Target, a YdhG-like domain-containing protein from Paracoccaceae: MRDAFMTFAHAEYPGGLTTRATSKGFIAHDLRIEKGDTWYFSAVLNQEWVLFYFRKPAFRDKLLDGKALRAAFPQARVTPKQELALRVTDGAMARAVIAQIRAPQDTAR

Starting binder, an antibody Fv: VH: QVQLVQSGAEVKKPGASVKVSCKAFGYTENLLNAMWVRQAPGQGLEWVGWIHPYFGDTNYAQKFQGRVTMTRDTSISTAYMELSRLRSDDTAVYYCARVIDLQGSSAIWGQGTMVTVSS VL: DIQMTQSPSSVSASVGDRVTIACRASESIDDLLNWYQQRPGKAPQLLIYAADVLESGVPSRFSGSGSGTDFTLTINSLQPEDFATYYCQQVDSSPLTFGGGTKLEIK

Computed backbone of the complex, before any changes:
């Protein structure tokens, strides 16, 4: 699971997404993936896995294809805010998650 | 379903220490941080600190730095808070709460532990 | 530290009234705000998390709104069991500060 967390931490994300590590909030060991003031994803380090959250803005702003995502990760849990949470256990799975992330769509290009 | 059960009420003299336990029962796999909150009689809620139940990282409110120690025993799903050099204004109900979910940090609360500090 | 200003400190209202409680953060906390109800002699209970998500089992007469710095808890059609003290808490950064509380008294 630490290999998965470091994979998320070191990845290059498309579309100007940046990472911010925090341990000061309600959740320790949280890597937030943001653009400007918009918080799109979190990778939360746990003992046995990384809890990876696909937050609602990521679907709204088309950083994800929800159908493709659910097909790739049928084990993902739908949360009360209509977001997805996924237990990520290794670096290969982390890379597969990162591969789902798109730049915000602004044109057909 | 998760339940948090705290240790029983304590009466202490000034200068002593107290250690409160908070045991989680049920499906605990998704529990994240354990936070501790106190409430003096007739007063509001005051955050004391939190501990990560697996990694043991802690964060304490400045007011309690040097007097509070939070620990855990992962084998029995129990978090602990120890407060030292007690004084009368530490008299309060001490609550534990556990985080379940990132999205609003759904907290489940223990029943509280009354700690009375009197000479 | 993020200061949480909660208002009013107390309110008197009748059964059936609509009550609104405000909470303001000294800096942006996104939607990382919880609302708690504490009945006399009981532990606090989570009502609302993430500013506007009702916790399971919470009646629909409760609602939350806000993002950034300004947040509101609303109780529509106040019931006798809603006599309690209400607290907001920011959960964005430590120390995880609470508002001062709002005591709701039923006339």
């Amino acid at each position: 699971m630490r290999d998965a967390f470091m994979t998320f931490a070191h990845a290059e994300y498309p579309g100007g997404l940046t990472t911010r590590a925090t341990s000061k909030g309600f959740i320790a060991h949280d890597l937030r993936i943001e653009k400007g003031d918009t918080w799109y994803f979190s990778a939360v380090l746990n003992q046995e896995w990384v809890l990876f959250y696909f937050r609602k803005p990521a679907f709204r702003d088309k950083l994800l294809d929800g159908k493709a995502l659910r097909a790739a990760f049928p084990q993902a849990r739908v949360t009360p805010k209509q977001e997805l949470a996924l237990r990520v256990t290794d670096g290969a799975m982390a890379r597969a998650v990162i591969a789902q992330i798109r730049a915000p769509q602004d044109t057909a290009r | 379903q998760v339940q948090l059960v705290q240790s029983g009420a304590e009466v202490k003299k000034p200068g002593a220490s107290v250690k409160v336990s908070c045991k989680a029962f049920g499906y605990t796999e998704n529990l994240l941080n354990a936070m501790w909150v106190r409430q003096a009689p007739g007063q509001g809620l005051e955050w004391v600190g939190w501990i990560h139940p697996y990694f043991g990282d802690t964060n304490y409110a400045q007011k309690f730095q040097g007097r509070v120690t939070m620990t855990r025993d992962t084998s029995i799903s129990t978090a602990y808070m120890e407060l030292s050099r007690l004084r009368s204004d530490d008299t309060a109900v001490y609550y534990c709460a556990r985080v379940i979910d990132l999205q609003g940090s759904s907290a489940i609360w223990g029943q509280g532990t009354m700690v009375t500090v009197s000479s | 530290d993020i200061q949480m200003t909660q208002s009013p400190s107390s309110v008197s209202a009748s059964v059936g009234d609509r009550v609104t409680i405000a909470c303001r953060a000294s800096e942006s906390i996104d939607d990382l705000l919880n609302w708690y109800q504490q009945r006399p002699g009981k532990a606090p209970q989570l009502l609302i998390y993430a500013a506007d998500v009702l916790e399971s089992g919470v009646p629909s007469r409760f609602s939350g709104s806000g993002s950034g710095t300004d947040f509101t808890l609303t109780i529509n059609s106040l019931q006798p069991e809603d006599f309690a003290t209400y607290y907001c808490q920011q959960v964005d950064s430590s120390p995880l500060t609470f508002g001062g509380g709002t005591k709701l008294e039923i006339k």

The site includes a target loop running from S23 to H29, the neighbouring strands bearing D30, R32, W39, L51 and Y53, and loop residues such as Q47, R55, P80 and K81. Binder residues carry HC for the heavy chain or LC for the light chain, and numbering is sequential along each chain. All structures and binding effects here are computed, not measured. Each round modifies the best design so far, initially the starting Fv, which has no reliably predicted position on the target.

Does HC Y54H, in CDR-H2, confer improved recognition of the target?

Result: No; predicted recognition is about the same. Histidine offers a smaller, more polar ring than tyrosine, but neither version is placed with confidence, so their contacts cannot be compared. The starting design stays.

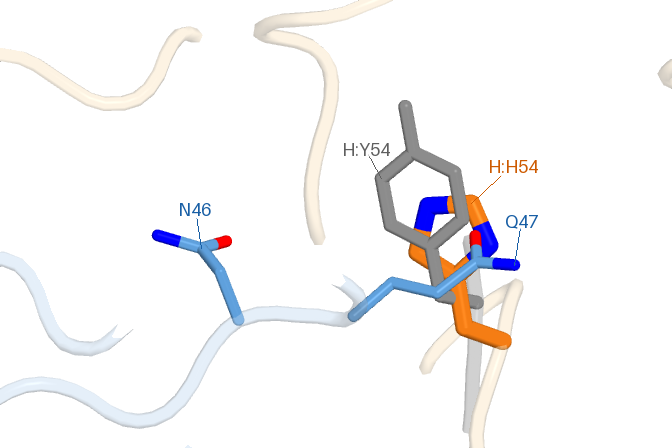
HC Y54H near target N46 and Q47, with the old side chain in gray, the new one in orange and target residues in blue. The close-ups each come from a single predicted structure, whose polar contacts are dashed; a bond that most other predictions lack is treated as absent in the text.

What would you expect if HC V99L/LC D52Y were applied to the binder?

Result: Expect weaker binding, likely. The pair enlarges a hydrophobic side chain in CDR-H3 and trades an acid for an aromatic ring in CDR-L2. The binding arrangement remains uncertain, leaving no contacts to explain the decline, and neither substitution is kept.

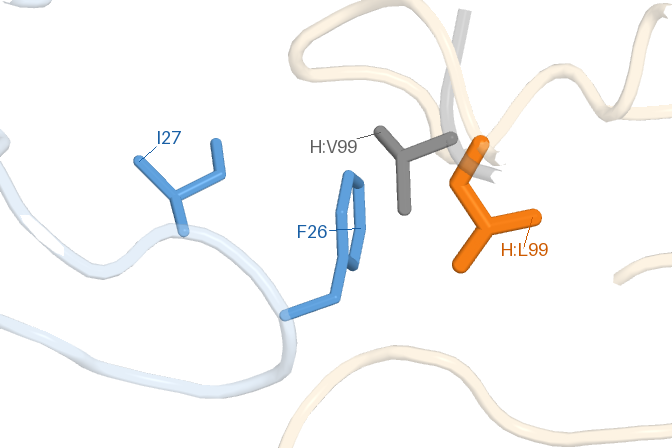
HC V99L beside target F26 and I27.

Does HC V99A/LC D30H make this a better binder?

Result: Yes, it is predicted to. The Fv now takes up a well-defined position, with HC A99 in CDR-H3 against target F26 and LC H30 in CDR-L1 against target W39. The small alanine may leave room for the phenyl ring, while histidine may suit a tryptophan surface better than aspartate does. Either could be responsible, and both enter the best design so far.

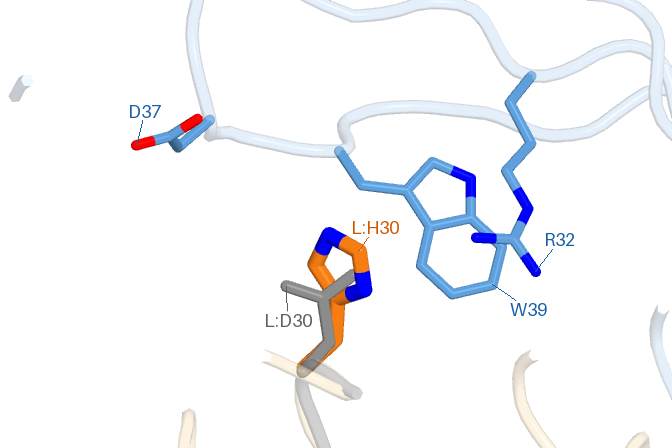
LC D30H with target R32, D37 and W39.

How would you tag the HC R98G/LC S94P variant: better, worse or tie?

Result: Worse, by prediction. Beforehand, HC R98 in CDR-H3 only grazes target F26, while LC S94 in CDR-L3 hydrogen-bonds to the backbone of target K24. Afterwards, the complex cannot be modelled reliably. Proline lacks both a hydroxyl and a backbone NH, so it could disrupt that bonding, though glycine might also loosen the base of CDR-H3. The pair is dropped.

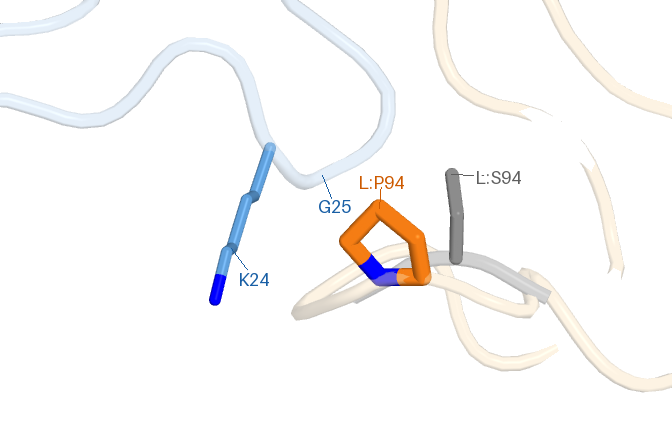
LC S94P next to target K24 and G25.

Would HC L102Y/LC A50D help or hurt the interaction with the target?

Result: Hurt, and the predicted loss is large. HC L102 in CDR-H3 rests on target L51 and bonds through its backbone to target Y53. LC A50 in CDR-L2 lies against target K81 and also makes a backbone hydrogen bond to it. The variant has no dependable placement. Tyrosine may be too bulky, or aspartate costly to bury, but this round cannot separate them. Neither is retained.

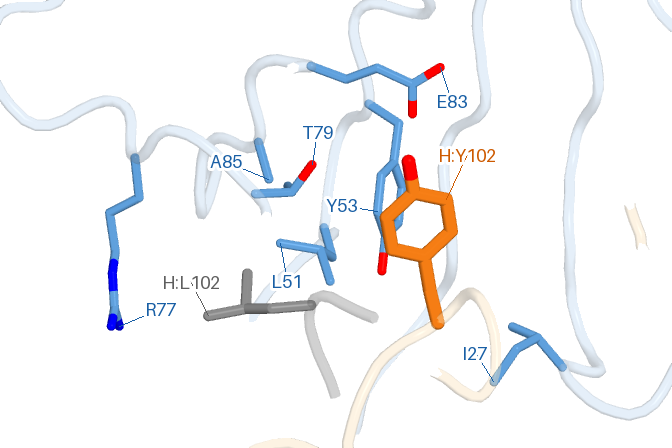
HC L102Y, laid onto the earlier design's pose, among target residues including L51, Y53 and T79.

Does HC G104R, in CDR-H3, improve recognition of the target?

Result: Yes, predicted recognition improves greatly. Glycine merely brushes target I27, whereas arginine forms a salt bridge with target D30 and lies against target W39 and Y53. Nearby, HC D101 gains contacts with target N46, L51 and Y53. A long side chain that covers aromatic surface and ends at an acid seems to outweigh the repulsion from nearby target R32 and R55. This becomes the best design so far.

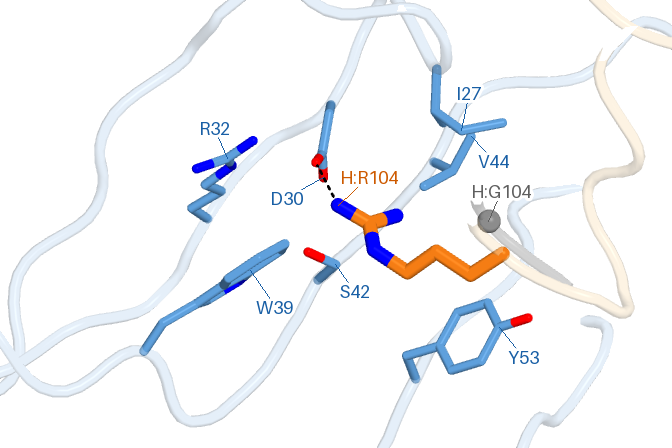
HC G104R among target residues including D30, R32, W39 and Y53.

What would you expect from HC A99S, in CDR-H3?

Result: Expect weaker binding, likely. Serine keeps the contact with target F26 and adds a hydrogen bond to its backbone, while HC Q103 loses its contact with target P80. An added hydrogen bond need not be a net gain, and here it may not repay the cost of stripping water from the hydroxyl. Alanine stays.

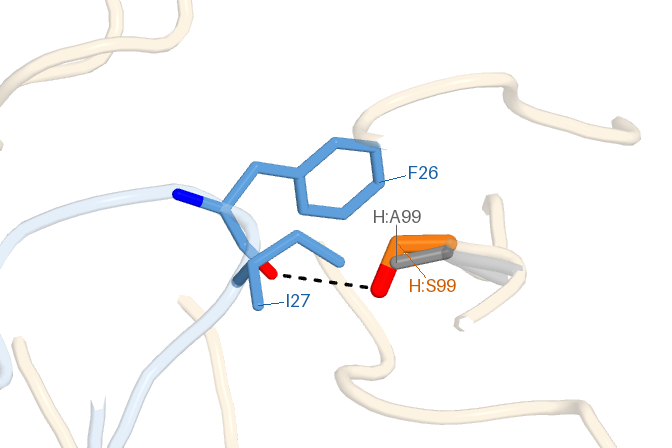
HC A99S alongside target F26 and I27.

Does HC I100V make this a better binder?

Result: No, it is much the same in the prediction. Both residues at this CDR-H3 position only skim target I27, so the methyl group removed probably contributes little to the interface. The best design so far keeps isoleucine.

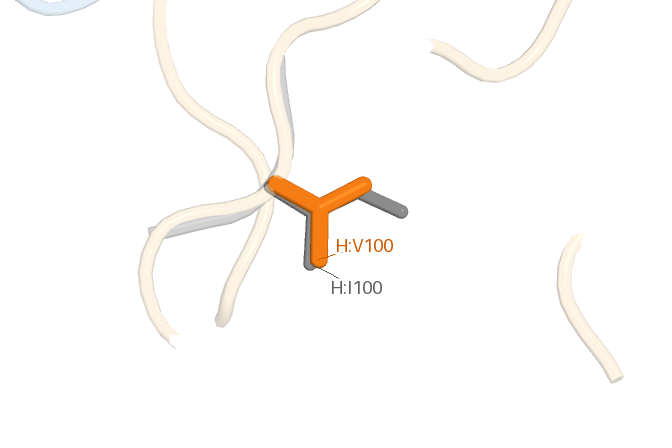
HC I100V, with no target residue close enough to be drawn.

Which tag fits LC D31E/LC A50D: better, worse or tie?

Result: Worse, as computed. LC D31 in CDR-L1 forms salt bridges with target R55 and K81. The longer glutamate keeps only the bridge to R55 and comes close to the like charge of target E83. In CDR-L2, LC D50 preserves alanine's contacts with target K81. Poorer charge pairing is a plausible cause, although LC A50D has now appeared in two unfavorable pairs and may contribute. Both are set aside.

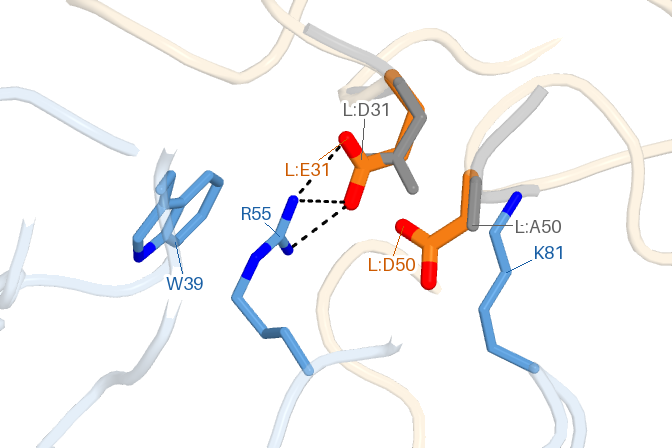
LC D31E/LC A50D with target W39, R55 and K81.

Would HC Y54Q/LC L32Y help or hurt the interaction?

Result: Hurt, by a wide predicted margin. In CDR-H2, glutamine touches target M1 in place of tyrosine's partner, target Q47. In CDR-L1, the new tyrosine still meets target W39. CDR-H1 gains contacts with target N46 and Q47 as HC Q103 leaves target P80, suggesting that the Fv shifts into a less favorable fit. Either substitution could drive this, and neither is kept.

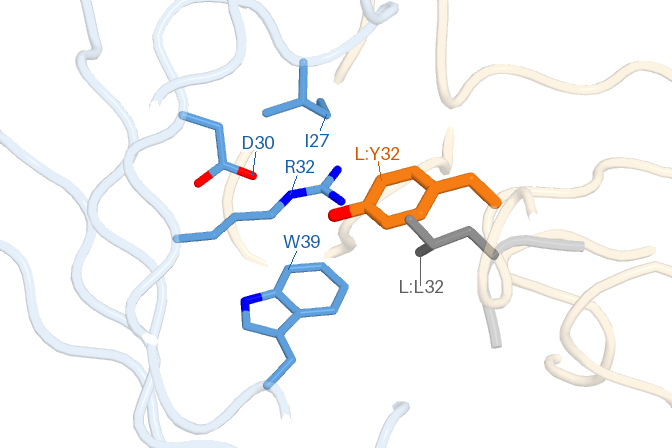
LC L32Y near target I27, D30, R32 and W39.

Does HC Y54R/HC R104I confer improved recognition?

Result: No, predicted recognition worsens sharply. HC R54 in CDR-H2 keeps the contact with target Q47, bonds to its backbone, touches target M1 and pairs with target E48. In CDR-H3, however, HC I104 retains only target Y53, giving up W39 and the salt bridge to D30. HC D101 also loses its bond to target Y53, and HC Q103 its contact with target P80. The CDR-H3 losses probably outweigh the gains, and the pair is discarded.

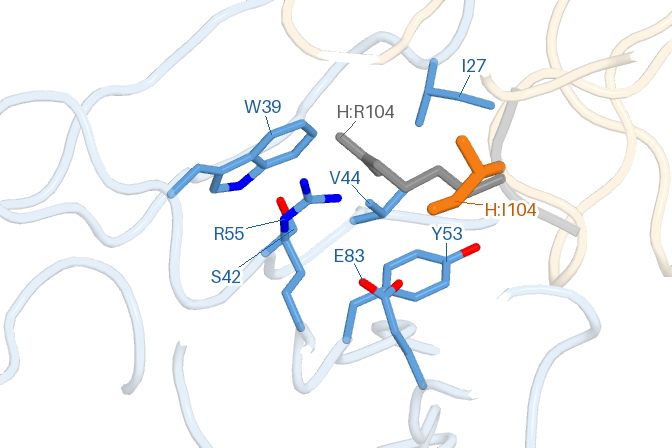
HC R104I among target residues including W39, Y53 and R55.

What would you expect if HC Q103D/LC D92E were applied?

Result: Expect stronger binding, probably. The partners are unchanged: HC D103 in CDR-H3 still rests on target P80, and LC E92 in CDR-L3 still forms a salt bridge with target R32. The contacts therefore do not explain the gain, though glutamate's reach or an extra negative charge near a basic surface might help. Both substitutions join the best design so far.

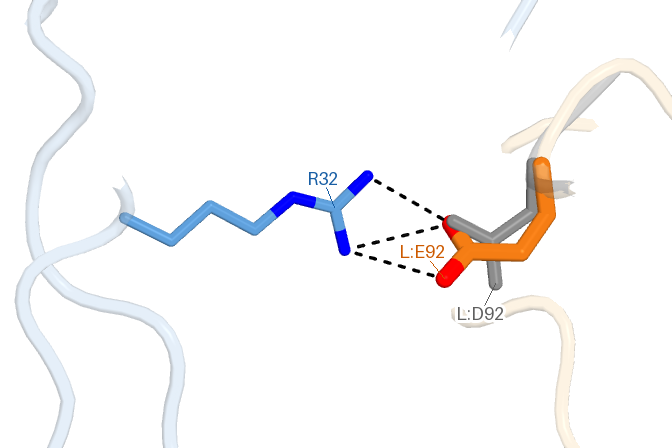
LC D92E with target R32.

Does LC D31N, in CDR-L1, make this a better binder?

Result: No, it is predicted to make a far worse one. Asparagine has nearly the shape of aspartate but no charge, and the salt bridges to target R55 and K81 fade to glancing contacts. LC A50 also loses its backbone bond to target K81. A new bridge from HC E29 to target R87 does not make up the difference. The negative charge appears to be what matters, and LC D31 stays.

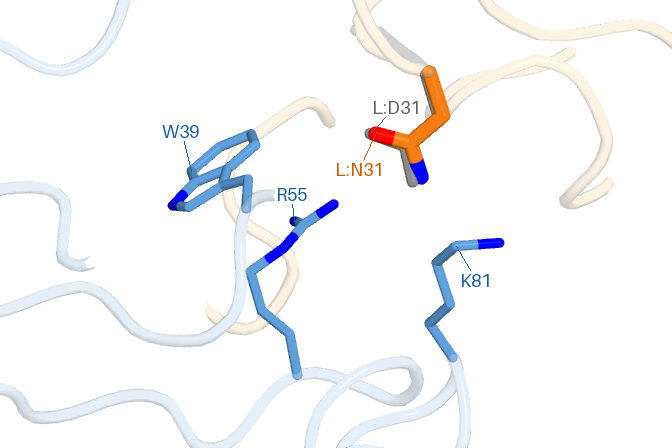
LC D31N beside target W39, R55 and K81.

Is the LC L32W variant better, worse or a tie?

Result: Worse, with a large predicted drop. Leucine at this CDR-L1 position sits against target W39, but with tryptophan the Fv can no longer be positioned with confidence. The double ring probably needs more room than is available, and leucine is retained.

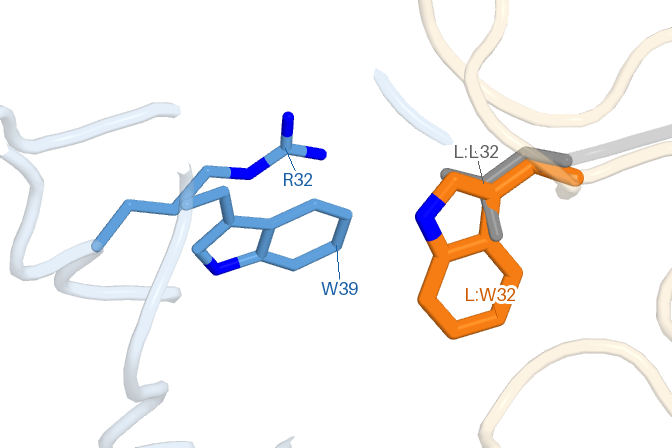
LC L32W near target R32 and W39.

Would HC M35T, in CDR-H1, help or hurt?

Result: Hurt, severely, according to the prediction. Methionine reaches target F26, whereas the short, branched threonine makes no lasting contact with the target. HC N33 stops packing against that ring too. The long, flexible methionine seems to complete a hydrophobic pocket around it, and stays in the design.

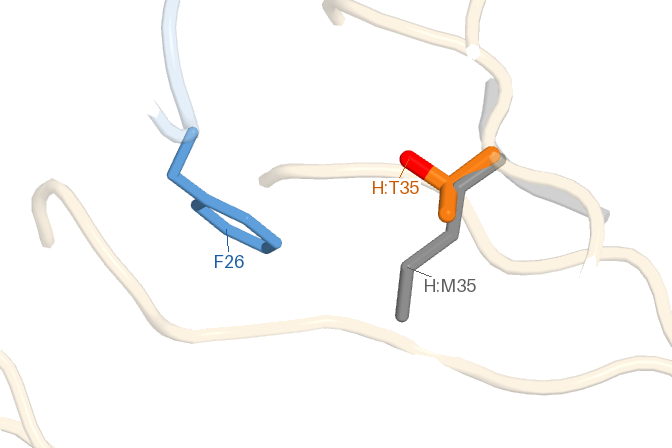
HC M35T with target F26.

Does HC N33V/LC S93L improve recognition of the target?

Result: No, computed recognition is far worse. HC V33 in CDR-H1 still touches target F26 but cannot replace asparagine's hydrogen bond to its backbone. HC N30, W50 and D101 also lose hydrogen bonds to target R87, G25 and W49, respectively, although new contacts form with target K24 and R87. LC position 93 in CDR-L3 only grazes target K24 and G25 either way. This points toward HC N33V without isolating it, and neither substitution is kept.

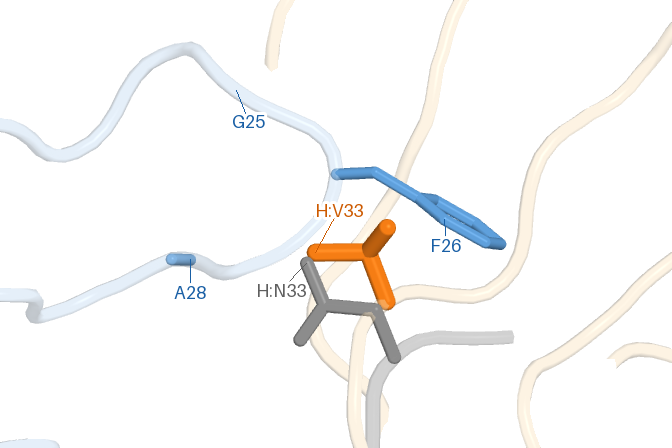
HC N33V next to target G25, F26 and A28.

What would you expect from LC L32F, in CDR-L1?

Result: Expect much weaker binding, likely. Phenylalanine contacts target W39 as leucine does, but HC R104 loses its salt bridge to target D30, along with its proximity to target R32, and HC N33 loses its bond to target F26. The ring may crowd the interface and displace its neighbours, a reading that also fits the tyrosine and tryptophan variants. Leucine stays.

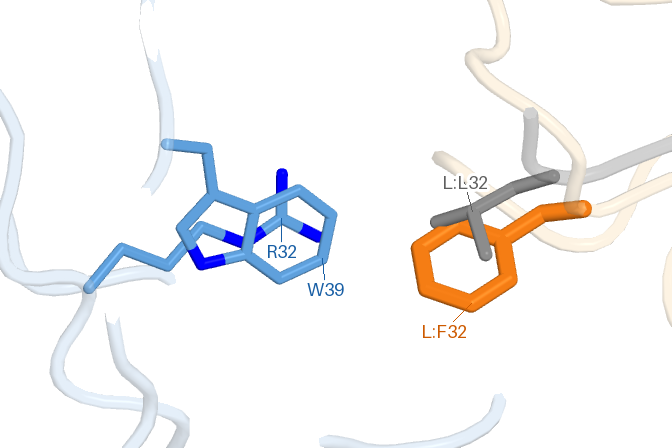
LC L32F beside target R32 and W39.

The best design overall carries HC V99A/Q103D/G104R and LC D30H/D92E. It has a confidently modelled interface and is predicted to bind far better than the starting Fv.

Its sequence: VH: QVQLVQSGAEVKKPGASVKVSCKAFGYTENLLNAMWVRQAPGQGLEWVGWIHPYFGDTNYAQKFQGRVTMTRDTSISTAYMELSRLRSDDTAVYYCARAIDLDRSSAIWGQGTMVTVSS VL: DIQMTQSPSSVSASVGDRVTIACRASESIHDLLNWYQQRPGKAPQLLIYAADVLESGVPSRFSGSGSGTDFTLTINSLQPEDFATYYCQQVESSPLTFGGGTKLEIK

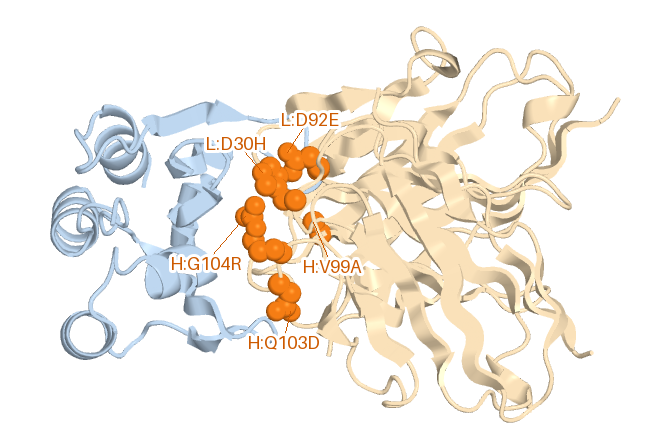
The whole final complex, with the target in pale blue, the binder in pale orange and the side chains that differ from the start as orange spheres.

What, then, does this target want from a binder? The predictions favor a close-fitting pocket around target F26, with a small nonpolar residue at HC 99 and a long hydrophobic one at HC 35, joined by HC A107 and LC V91 and L96. They also favor hydrogen bonds to the target backbone from K24 to F26, supplied by HC N33 and W50 and LC V91 and S94.

Around that pocket, the predictions favor well-placed charges. Arginine at HC 104 lies across target W39 and Y53 and reaches D30, while aspartate at LC 31 pairs with target R55 and K81. Glutamate at LC 92, facing target R32, and aspartate at HC 103, on target P80, are supported only as a pair. Against target W39, the preferred design has leucine at LC 32 and histidine at LC 30, the latter never tested alone.

The predictions argue against aromatic rings at LC 32, removing the charge at LC 31, threonine at HC 35 and serine at HC 99. Paired substitutions also suggest caution about replacing HC N33, HC L102, HC R104, LC A50 or LC S94. A substitution that keeps or adds a contact can still be predicted to weaken binding, so check what its neighbours lose as well.